The target was a YaeQ family protein from Gammaproteobacteria.

Target sequence: MGERSGLLRADLRIDDLDRGHHGVYAVRLARHPSETAERLMIRLLAFIGHADTALNFGRDLCVAGEPALLQTAADGSPALWVEVGLPGARRLLQAAGRAPRVSVWAFGGRAAEAWWQRLPARVQALPGLEVRLLAAAETAALAARMARTMRFDCRLQHGRCQLTDAAGTLTLQLQPRPAGGTRPAPSA

Starting nanobody, numbered sequentially along its chain: QVQLQESGGGLVQAGGSLRLSCAASGRTSSINNMGWFRQAPGKEREFVAAINLRDDDTYDADSVKGRFAISRDNAKNTVYLQMNSLKPEDTAVYYCAASKGLIISLQEEGYDYWGQGTQVTVSS

Structure prediction before any mutation:
Amino acid sequence: MGERSGLLRADLRIDDLDRGHHGVYAVRLARHPSETAERLMIRLLAFIGHADTALNFGRDLCVAGEPALLQTAADGSPALWVEVGLPGARRLLQAAGRAPRVSVWAFGGRAAEAWWQRLPARVQALPGLEVRLLAAAETAALAARMARTMRFDCRLQHGRCQLTDAAGTLTLQLQPRPAGGTRPAPSA
Amino acid sequence: QVQLQESGGGLVQAGGSLRLSCAASGRTSSINNMGWFRQAPGKEREFVAAINLRDDDTYDADSVKGRFAISRDNAKNTVYLQMNSLKPEDTAVYYCAASKGLIISLQEEGYDYWGQGTQVTVSS
């Protein structure tokens, strides 16, 4: 049990047809002491969905101001700020002030839906915000695949991720909510 | 602008050892990963090993695992590839590469800077 809270590795072959991205990555994840398998595997899933060599995992869930993942621009400034879980309105406002794009990978079924509904309207309408409400059955299946060493072939198309390892293929719906990730169309 | 200079290549008998060095100069604070690729005649360039300069995590290709070890010297901005138990199929031009990216990439497209290469020839 204590040894399982250490370091995990994932070799990923990613073919993302929605972004036109192909990459092969050797990823290392540190499991935080309070982190469930589900949360850790969603951090990995968020990496897959946003894969880029400039994207990296944050260092600690307990450190204020740390994202779950961060992508930096060529000049070193934040480009994409990724949250996993149900961040409060204040945290989302702070993230939006630090990066032009904020991506939330929310889970927990009805709790996640309630969380979204309770956010102030101005937060829901933040420019550059994307929100994914992950299905509880899918995140449970994903959590069951956690291992110290993982190897996944990942194919993303039409907002779906097919994750394949030796045990077979798991499909996850990753389409963001339309309002969260889309600036209102210029009406004038 | 980062410049990479390889050294340490040469001719060695099978079963022998070589140590390659790669010295980085210029704006080295912008790089986060360094590694080695190799290209045998008529083949595509292939990944060999990489090291993350922030935490010293390393990754070795399956074909060299257990025989090659990547390491670095912080004081000199230098990365080393220790190559043991060399085989004739290890014969190739070895290229040092560096990346501004934060995650080790196994593809050459993930690397921003390249050395000119050093020849390693392993005779039977």
């Amino acid at each position: 049990m204590g040894e399982r809270s250490g370091l995990l590795r994932a070799d990923l072959r990613i073919d993302d047809l929605d972004r036109g991205h192909h990459g092969v990555y050797a990823v290392r994840l540190a499991r935080h002491p309070s982190e469930t398998a589900e949360r850790l595997m969603i951090r990995l899933l968020a990496f897959i969905g946003h894969a880029d060599t400039a994207l990296n995992f944050g260092r600690d869930l307990c450190v204020a101001g740390e994202p779950a993942l961060l992508q930096t621009a060529a000049d070193g400034s934040p480009a994409l700020w990724v949250e996993v879980g149900l961040p409060g309105a204040r945290r989302l406002l702070q993230a939006a002030g630090r990066a032009p794009r904020v991506s939330v990978w929310a889970f927990g079924g009805r709790a996640a839906e309630a969380w979204w509904q309770r956010l102030p309207a101005r937060v829901q309408a933040l420019p550059g915000l994307e929100v994914r409400l992950l299905a509880a059955a899918e995140t449970a299946a994903l959590a069951a695949r956690m291992a110290r060493t993982m190897r996944f072939d990942c194919r993303l198309q039409h907002g779906r991720c097919q994750l394949t390892d030796a045990a077979g293929t798991l499909t996850l719906q990753l389409q963001p909510r339309p309002a969260g990730g889309t600036r209102p169309a210029p009406s004038a | 602008q980062v410049q990479l200079q390889e050294s340490g290549g040469g001719l060695v008998q099978a079963g022998g050892s070589l140590r390659l060095s790669c010295a980085a100069s210029g704006r080295t604070s912008s790089i986060n990963n360094m590694g080695w690729f190799r290209q045998a005649p008529g083949k595509e360039r292939e990944f060999v090993a990489a090291i993350n300069l922030r935490d010293d995590d390393t990754y070795d290709a399956d074909s060299v695992k257990g025989r090659f070890a990547i390491s670095r010297d912080n004081a000199k901005n230098t990365v080393y590839l220790q190559m043991n138990s060399l085989k004739p199929e290890d014969t190739a031009v070895y290229y040092c590469a560096a990346s501004k990216g934060l995650i080790i990439s196994l593809q050459e497209e993930g690397y921003d800077y390249w050395g000119q290469g050093t020849q390693v020839t392993v005779s039977s």

All structures and binding effects described here were computed predictions, not laboratory measurements.

## Candidate 1

The first candidate changed the nanobody's CDR3 loop: G to L at position 101, L to Y at 102, I to L at 103 and S to R at 105. Following these swaps, the complex was predicted to be far less stable. Originally, binder L102 had shared a backbone hydrogen bond with target T53, and binder I103 had nestled against target Y25, V27, F47 and N56. The variant had no reliable pose, so no single swap could be blamed.

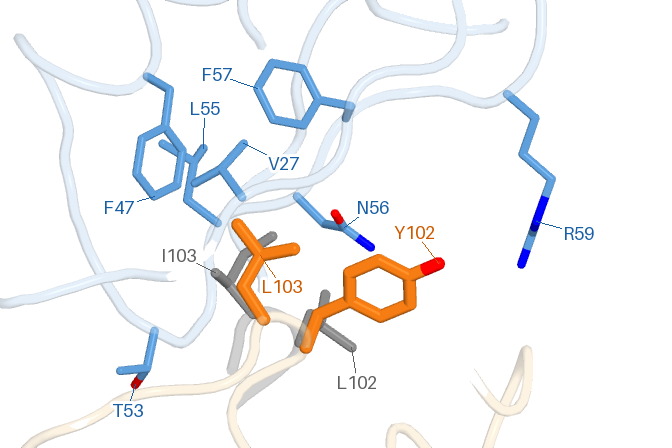
I to L at 103 and L to Y at 102, overlaid on the earlier pose near target V27, F47, T53 and N56, with old side chains gray, new ones orange and target residues blue. Dashes in these pictures mark polar contacts in a single prediction; the text counts only contacts that most of the models share.

## Candidate 2

The variant with D to G at position 57, in CDR2, showed essentially unchanged predicted binding. The aspartate had formed salt bridges with target R9 and R28, whereas glycine only grazed R28. Meanwhile, binder T58 gained a backbone hydrogen bond to target R9. That bond may have compensated, or the salt bridges may have been worth little, as is common when water competes for exposed charges. The starting sequence remained the working design.

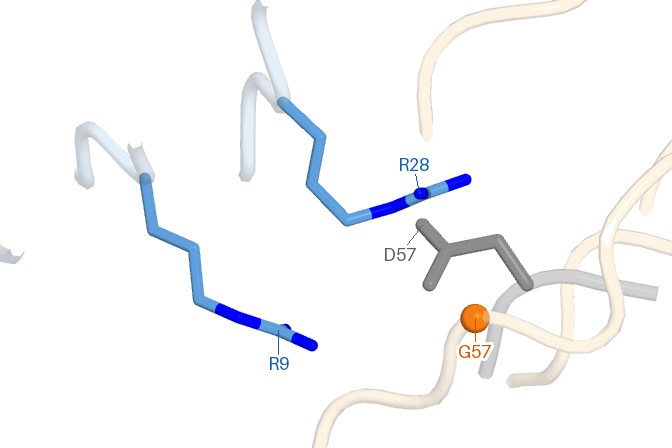
D to G at 57, beside target R9 and R28.

## Candidate 3

Under D to R at position 55, L to Y at 102, L to M at 106 and G to A at 110, predicted affinity went down sharply. Binder D55 had paired with target R28, and binder L106 had rested on target V24. Arginine at 55 could have brought like charges together, but without a trustworthy pose that remained a guess.

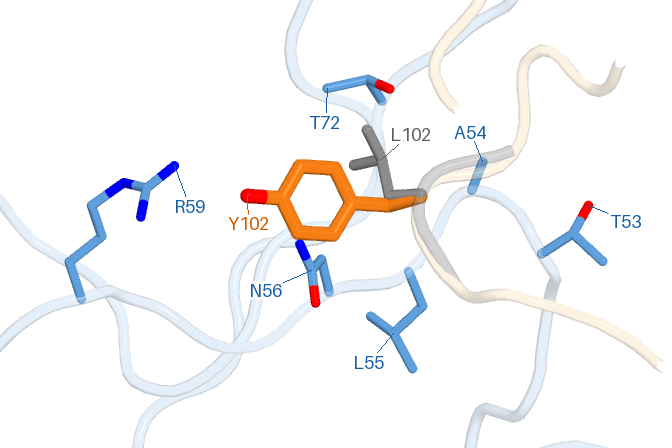
L to Y at 102, overlaid on the earlier pose near target T53, A54 and N56.

## Candidate 4

With only L to I at position 106, the variant was predicted to be a much worse binder than the working design. The leucine had packed against target V24 while their backbones hydrogen-bonded, and no convincing pose emerged with isoleucine. The two side chains are equally large and similarly oily, but isoleucine branches closer to the backbone, which suggested that shape mattered here.

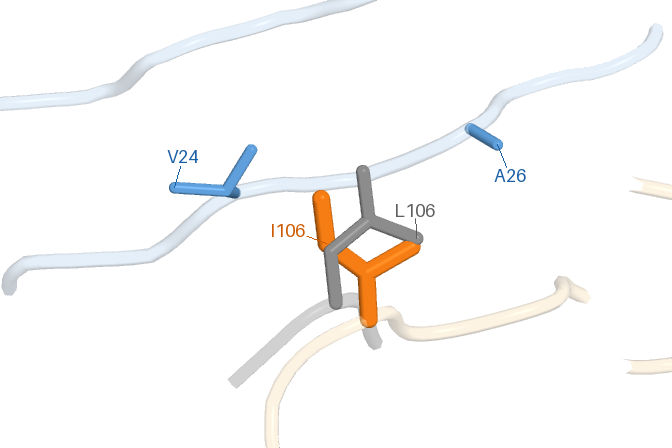
L to I at 106, beside target V24 and A26.

## Candidate 5

Next came D to E at position 55, D to Y at 57, I to K at 104 and G to T at 110. The predicted outcome was a large loss of affinity. The aspartates had engaged the target's arginines, and binder I104 had paired its backbone with target A26. A lysine beside that small nonpolar residue might have been unwelcome, though the model could not place this variant with confidence.

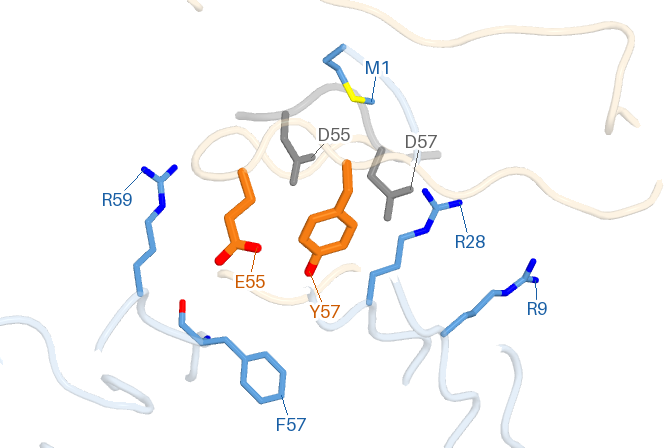
D to Y at 57 and D to E at 55, near target R9 and R28.

## Candidate 6

Following S to N at position 105, in CDR3, the computed complex was far more stable. Serine had only brushed target V24, and asparagine brushed both V24 and Y25, while binder Q107 lost its packing on target G23. These small contact changes did not explain so large a gain. Asparagine may have favored a suitable loop shape. This candidate became the working design.

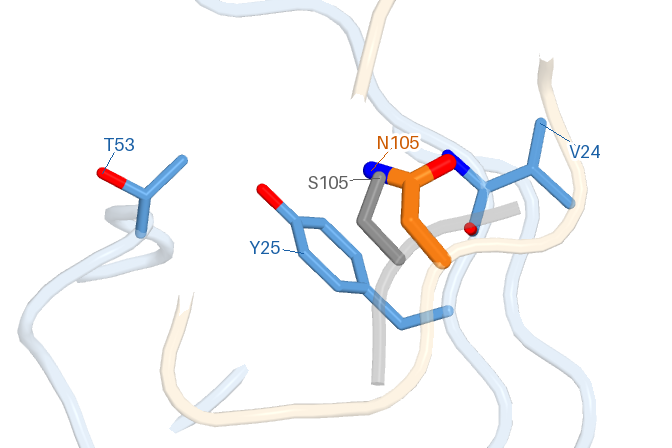
S to N at 105, near target V24, Y25 and T53.

## Candidate 7

The variant carrying L to M at position 102, I to V at 103, I to T at 104 and N to Y at 105 showed much poorer predicted binding. In the working design, this stretch had run along the target's strand at V24 to V27 and also reached F47, T53 and N56. No dependable pose survived the changes, leaving their separate effects unknown.

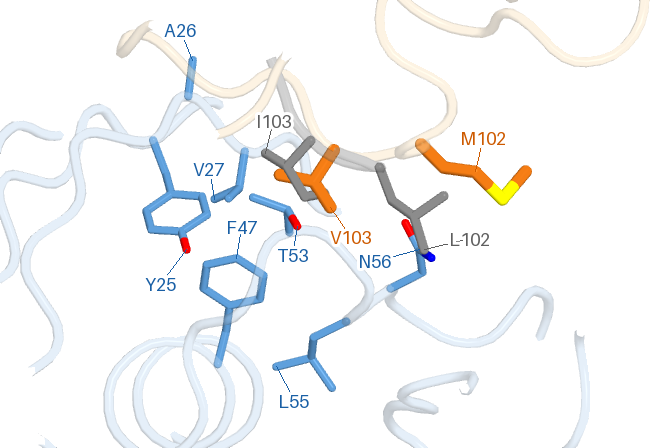
I to V at 103 and L to M at 102, near target Y25, V27, F47 and N56.

## Candidate 8

Under D to Y at position 55 alone, modelled affinity went down steeply. The salt bridge with target R28 disappeared, and the tyrosine made only glancing contact with target R4. CDR3 changed too: binder I103, N105 and Q107 gained packing, but L102 lost its backbone bond to target T53 and L106 lost contact with target A26. In this pose, the ring apparently found no surface to make up for the lost charge pair.

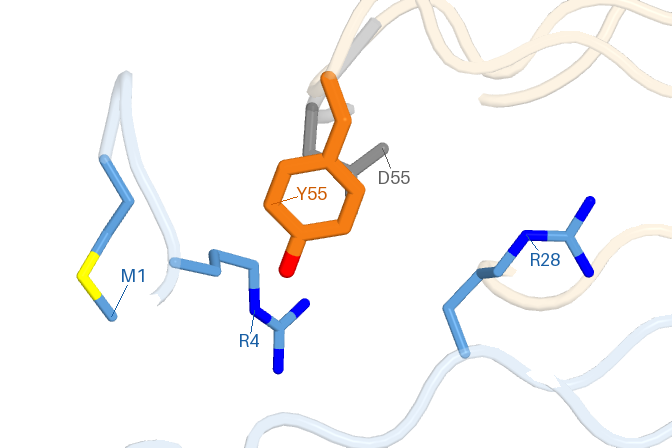
D to Y at 55, with target M1, R4 and R28.

## Candidate 9

This candidate combined D to G at position 55, D to N at 57, Y to N at 59 and I to Q at 103. It was expected to bind much worse than the working design. The swaps removed the acids facing target R9 and R28, and the tyrosine that had hydrogen-bonded to target D11. They also put a polar amide where isoleucine had met target Y25, V27 and F47. Any of these could have hurt, and no reliable pose was available to tell.

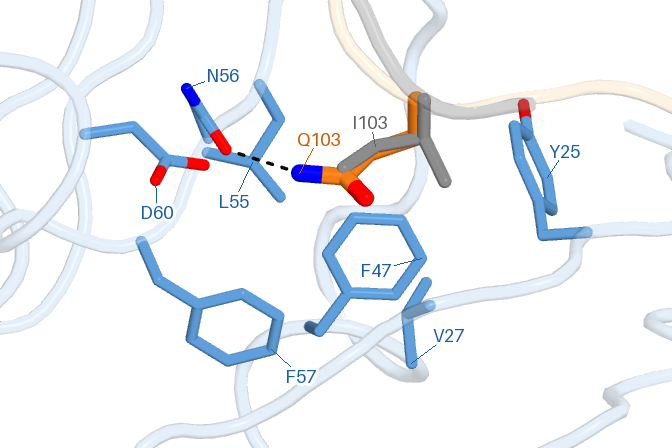
I to Q at 103, near target Y25, V27 and F47.

## Candidate 10

For R to Y at position 54, D to E at 55, L to M at 102 and N to L at 105, the prediction was a severe loss of affinity. Binder R54 and N105 had touched the target only lightly, while D55 and L102 had held target R28 and T53, respectively. Glutamate kept the negative charge but lengthened its reach. The variant's placement was too uncertain to show whether that mattered.

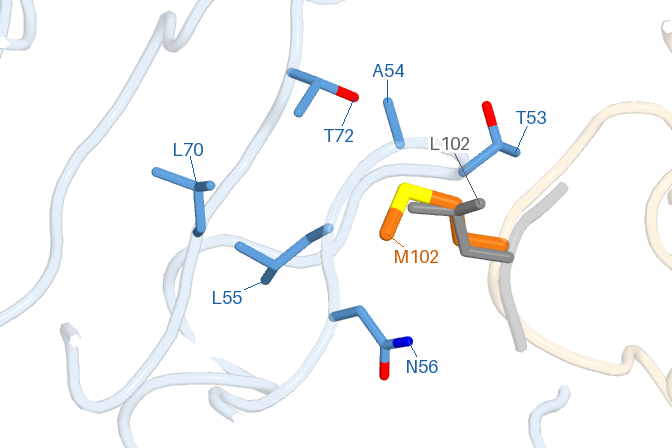
L to M at 102, overlaid on the earlier pose near target T53, A54 and N56.

## Candidate 11

Following T to N at position 58, Y to F at 59, L to V at 102 and L to I at 106, the complex was predicted to be much less stable, with no credible pose. Phenylalanine lacked the hydroxyl with which binder Y59 could bond to target D11. However, isoleucine at 106, facing target V24, had already been damaging by itself in candidate 4, so the result said little about the other swaps.

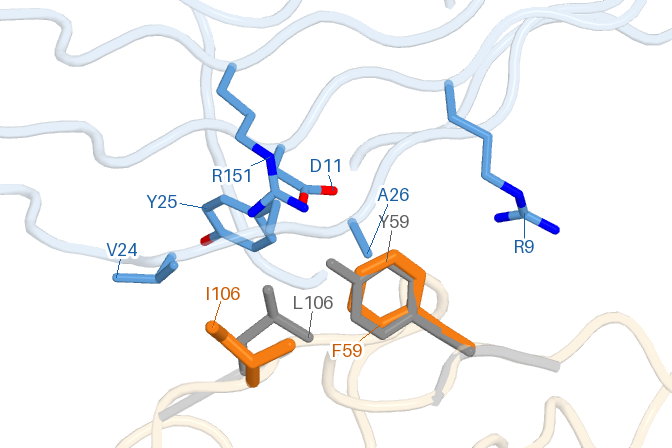
Y to F at 59 and L to I at 106, overlaid on the earlier pose near target D11, V24 and A26.

## Candidate 12

The variant with R to M at position 54, in CDR2, showed far poorer computed binding. Arginine had merely skimmed target N56, and methionine made no lasting contact with the target. So faint a contact did not account for the drop. The arginine may have helped indirectly, perhaps by supporting the nanobody's own loops.

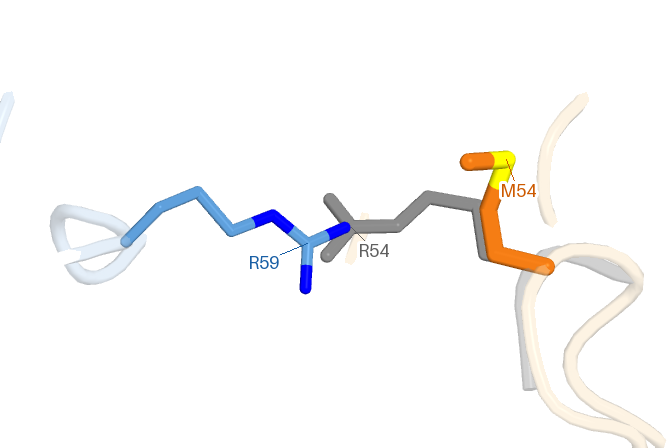
R to M at 54, with the old binder overlaid on the new pose near target R59.

## Candidate 13

Under D to N at position 55, L to M at 102, I to Q at 104 and L to R at 106, expected affinity fell a long way. Binder I104 and L106 had laid nonpolar side chains on target A26 and V24, and the polar replacements plausibly suited that surface less well. The charge opposite target R28 was also gone. No pose was firm enough to separate these possibilities.

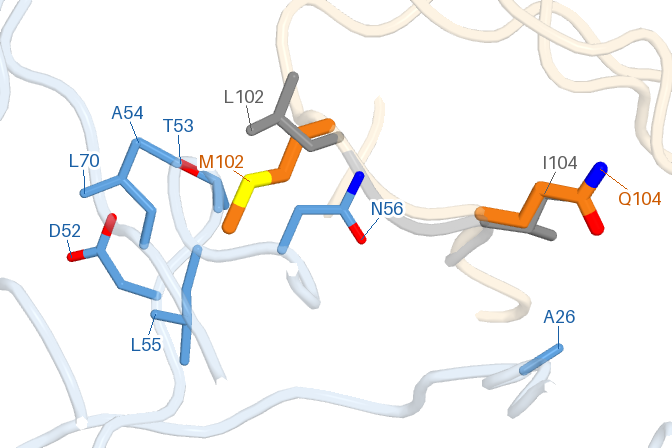
L to M at 102 and I to Q at 104, overlaid on the earlier pose near target A26, T53 and N56.

## Candidate 14

This candidate carried N to Y at position 32, D to Y at 55, I to V at 103 and E to S at 108. It was predicted to be a better binder than the working design, and replaced it.

The pose shifted. Binder Y55 now lay against target L7, R28 and A30, trading a salt bridge for packing. Binder V103 kept contact with target Y25 and F47, exchanged V27 for F57 and, like binder L102, made a backbone hydrogen bond to target N56. Binder N105 settled onto target Y25 and T53. In CDR1, Y32 just reached target R59, while position 108 still had no steady contact. Among the losses were the hydrogen bond from binder Y59 to target D11 and a salt bridge from binder D62 to target R151.

Tyrosine at 55 had been costly alone, so its value seemed to depend on the accompanying swaps and the shifted pose. No single swap could take the credit.

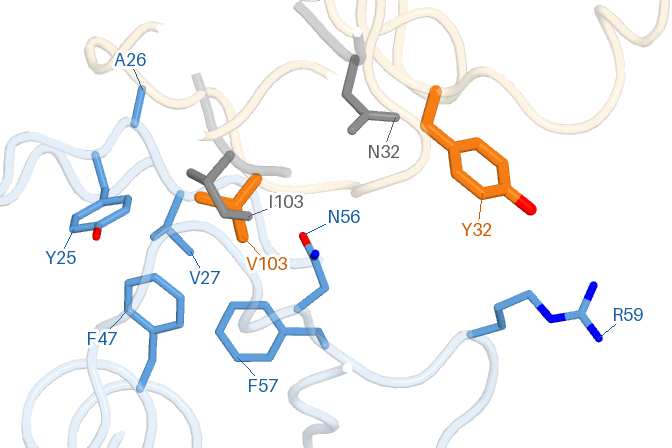
I to V at 103 and N to Y at 32, near target Y25, F47, F57 and R59.

## Candidate 15

For E to Y at position 109, in CDR3, the predicted result was a loss of affinity. Glutamate had hardly met target T53, whereas tyrosine packed on it and hydrogen-bonded to the backbone of target H22. Despite further packing gains elsewhere, binder V103 lost its backbone bond to target N56, and binder N105 lost contact with T53. The ring may have gained its contacts at the expense of more valuable ones.

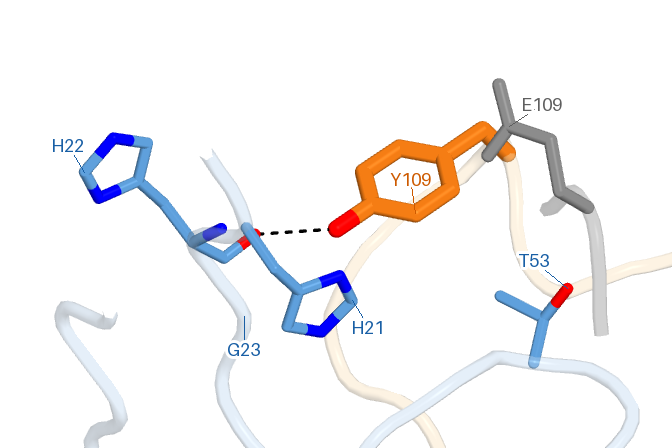
E to Y at 109, beside target H22 and T53.

## Candidate 16

Following D to W at position 57, G to R at 101, Q to M at 107 and G to N at 110, the modelled complex was far less stable. Tryptophan could not reproduce the salt bridges from binder D57 to target R9 and R28. Binder Q107 had hydrogen-bonded to the backbone of target V24, and the glycines may have allowed CDR3 to bend. Without a reliable pose, the cause stayed open.

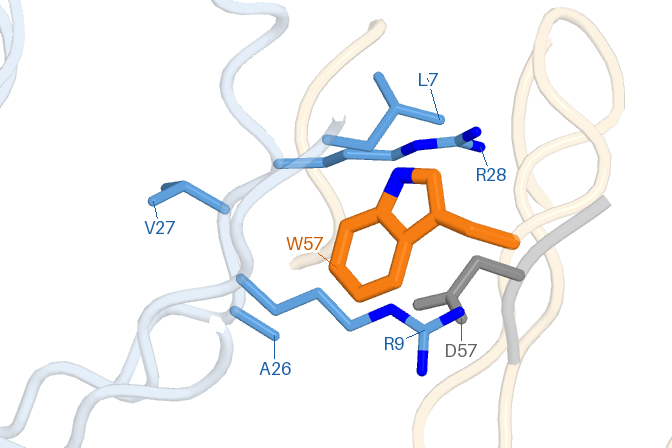
D to W at 57, near target L7, R9 and R28.

## What the predictions favored

Candidate 14 was the best overall, with far better predicted binding than the start. It carried N105 from candidate 6 together with Y32, Y55, V103 and S108.

Final sequence: QVQLQESGGGLVQAGGSLRLSCAASGRTSSIYNMGWFRQAPGKEREFVAAINLRYDDTYDADSVKGRFAISRDNAKNTVYLQMNSLKPEDTAVYYCAASKGLVINLQSEGYDYWGQGTQVTVSS

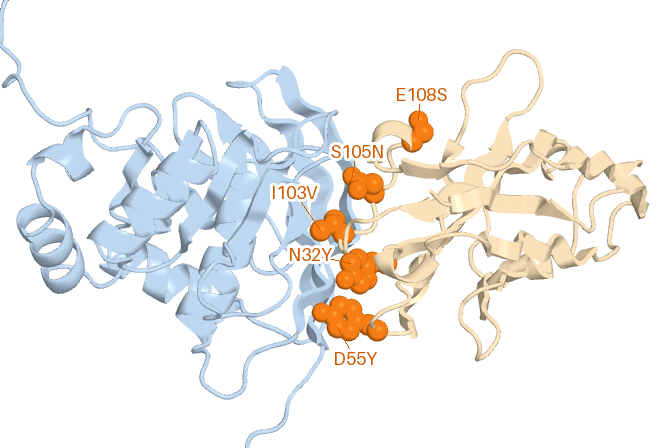
The whole final complex, with the target pale blue, the binder pale orange and side chains that differ from the start as orange spheres.

The predictions favored a CDR3 lying along the target's strand, with binder I104 and L106 pairing their backbones with target A26 and V24, and Q107 bonding to V24. They favored leucine at 102, a compact nonpolar side chain at 103 against target Y25, F47 and F57, asparagine over serine at 105, and leucine over isoleucine at 106.

In CDR2, they favored arginine at 54, which finally bonded to the backbone of target R59. Position 55 suited either aspartate paired with target R28 or, in the shifted pose, tyrosine packed on L7, R28 and A30. Binder Y59 covered target D11 and A26, and D57 met the target's arginines, although glycine there had been tolerated in the starting design.

The swaps to avoid, by these predictions, were isoleucine at 106, methionine at 54, tyrosine at 109 and tyrosine at 55 without its accompanying changes.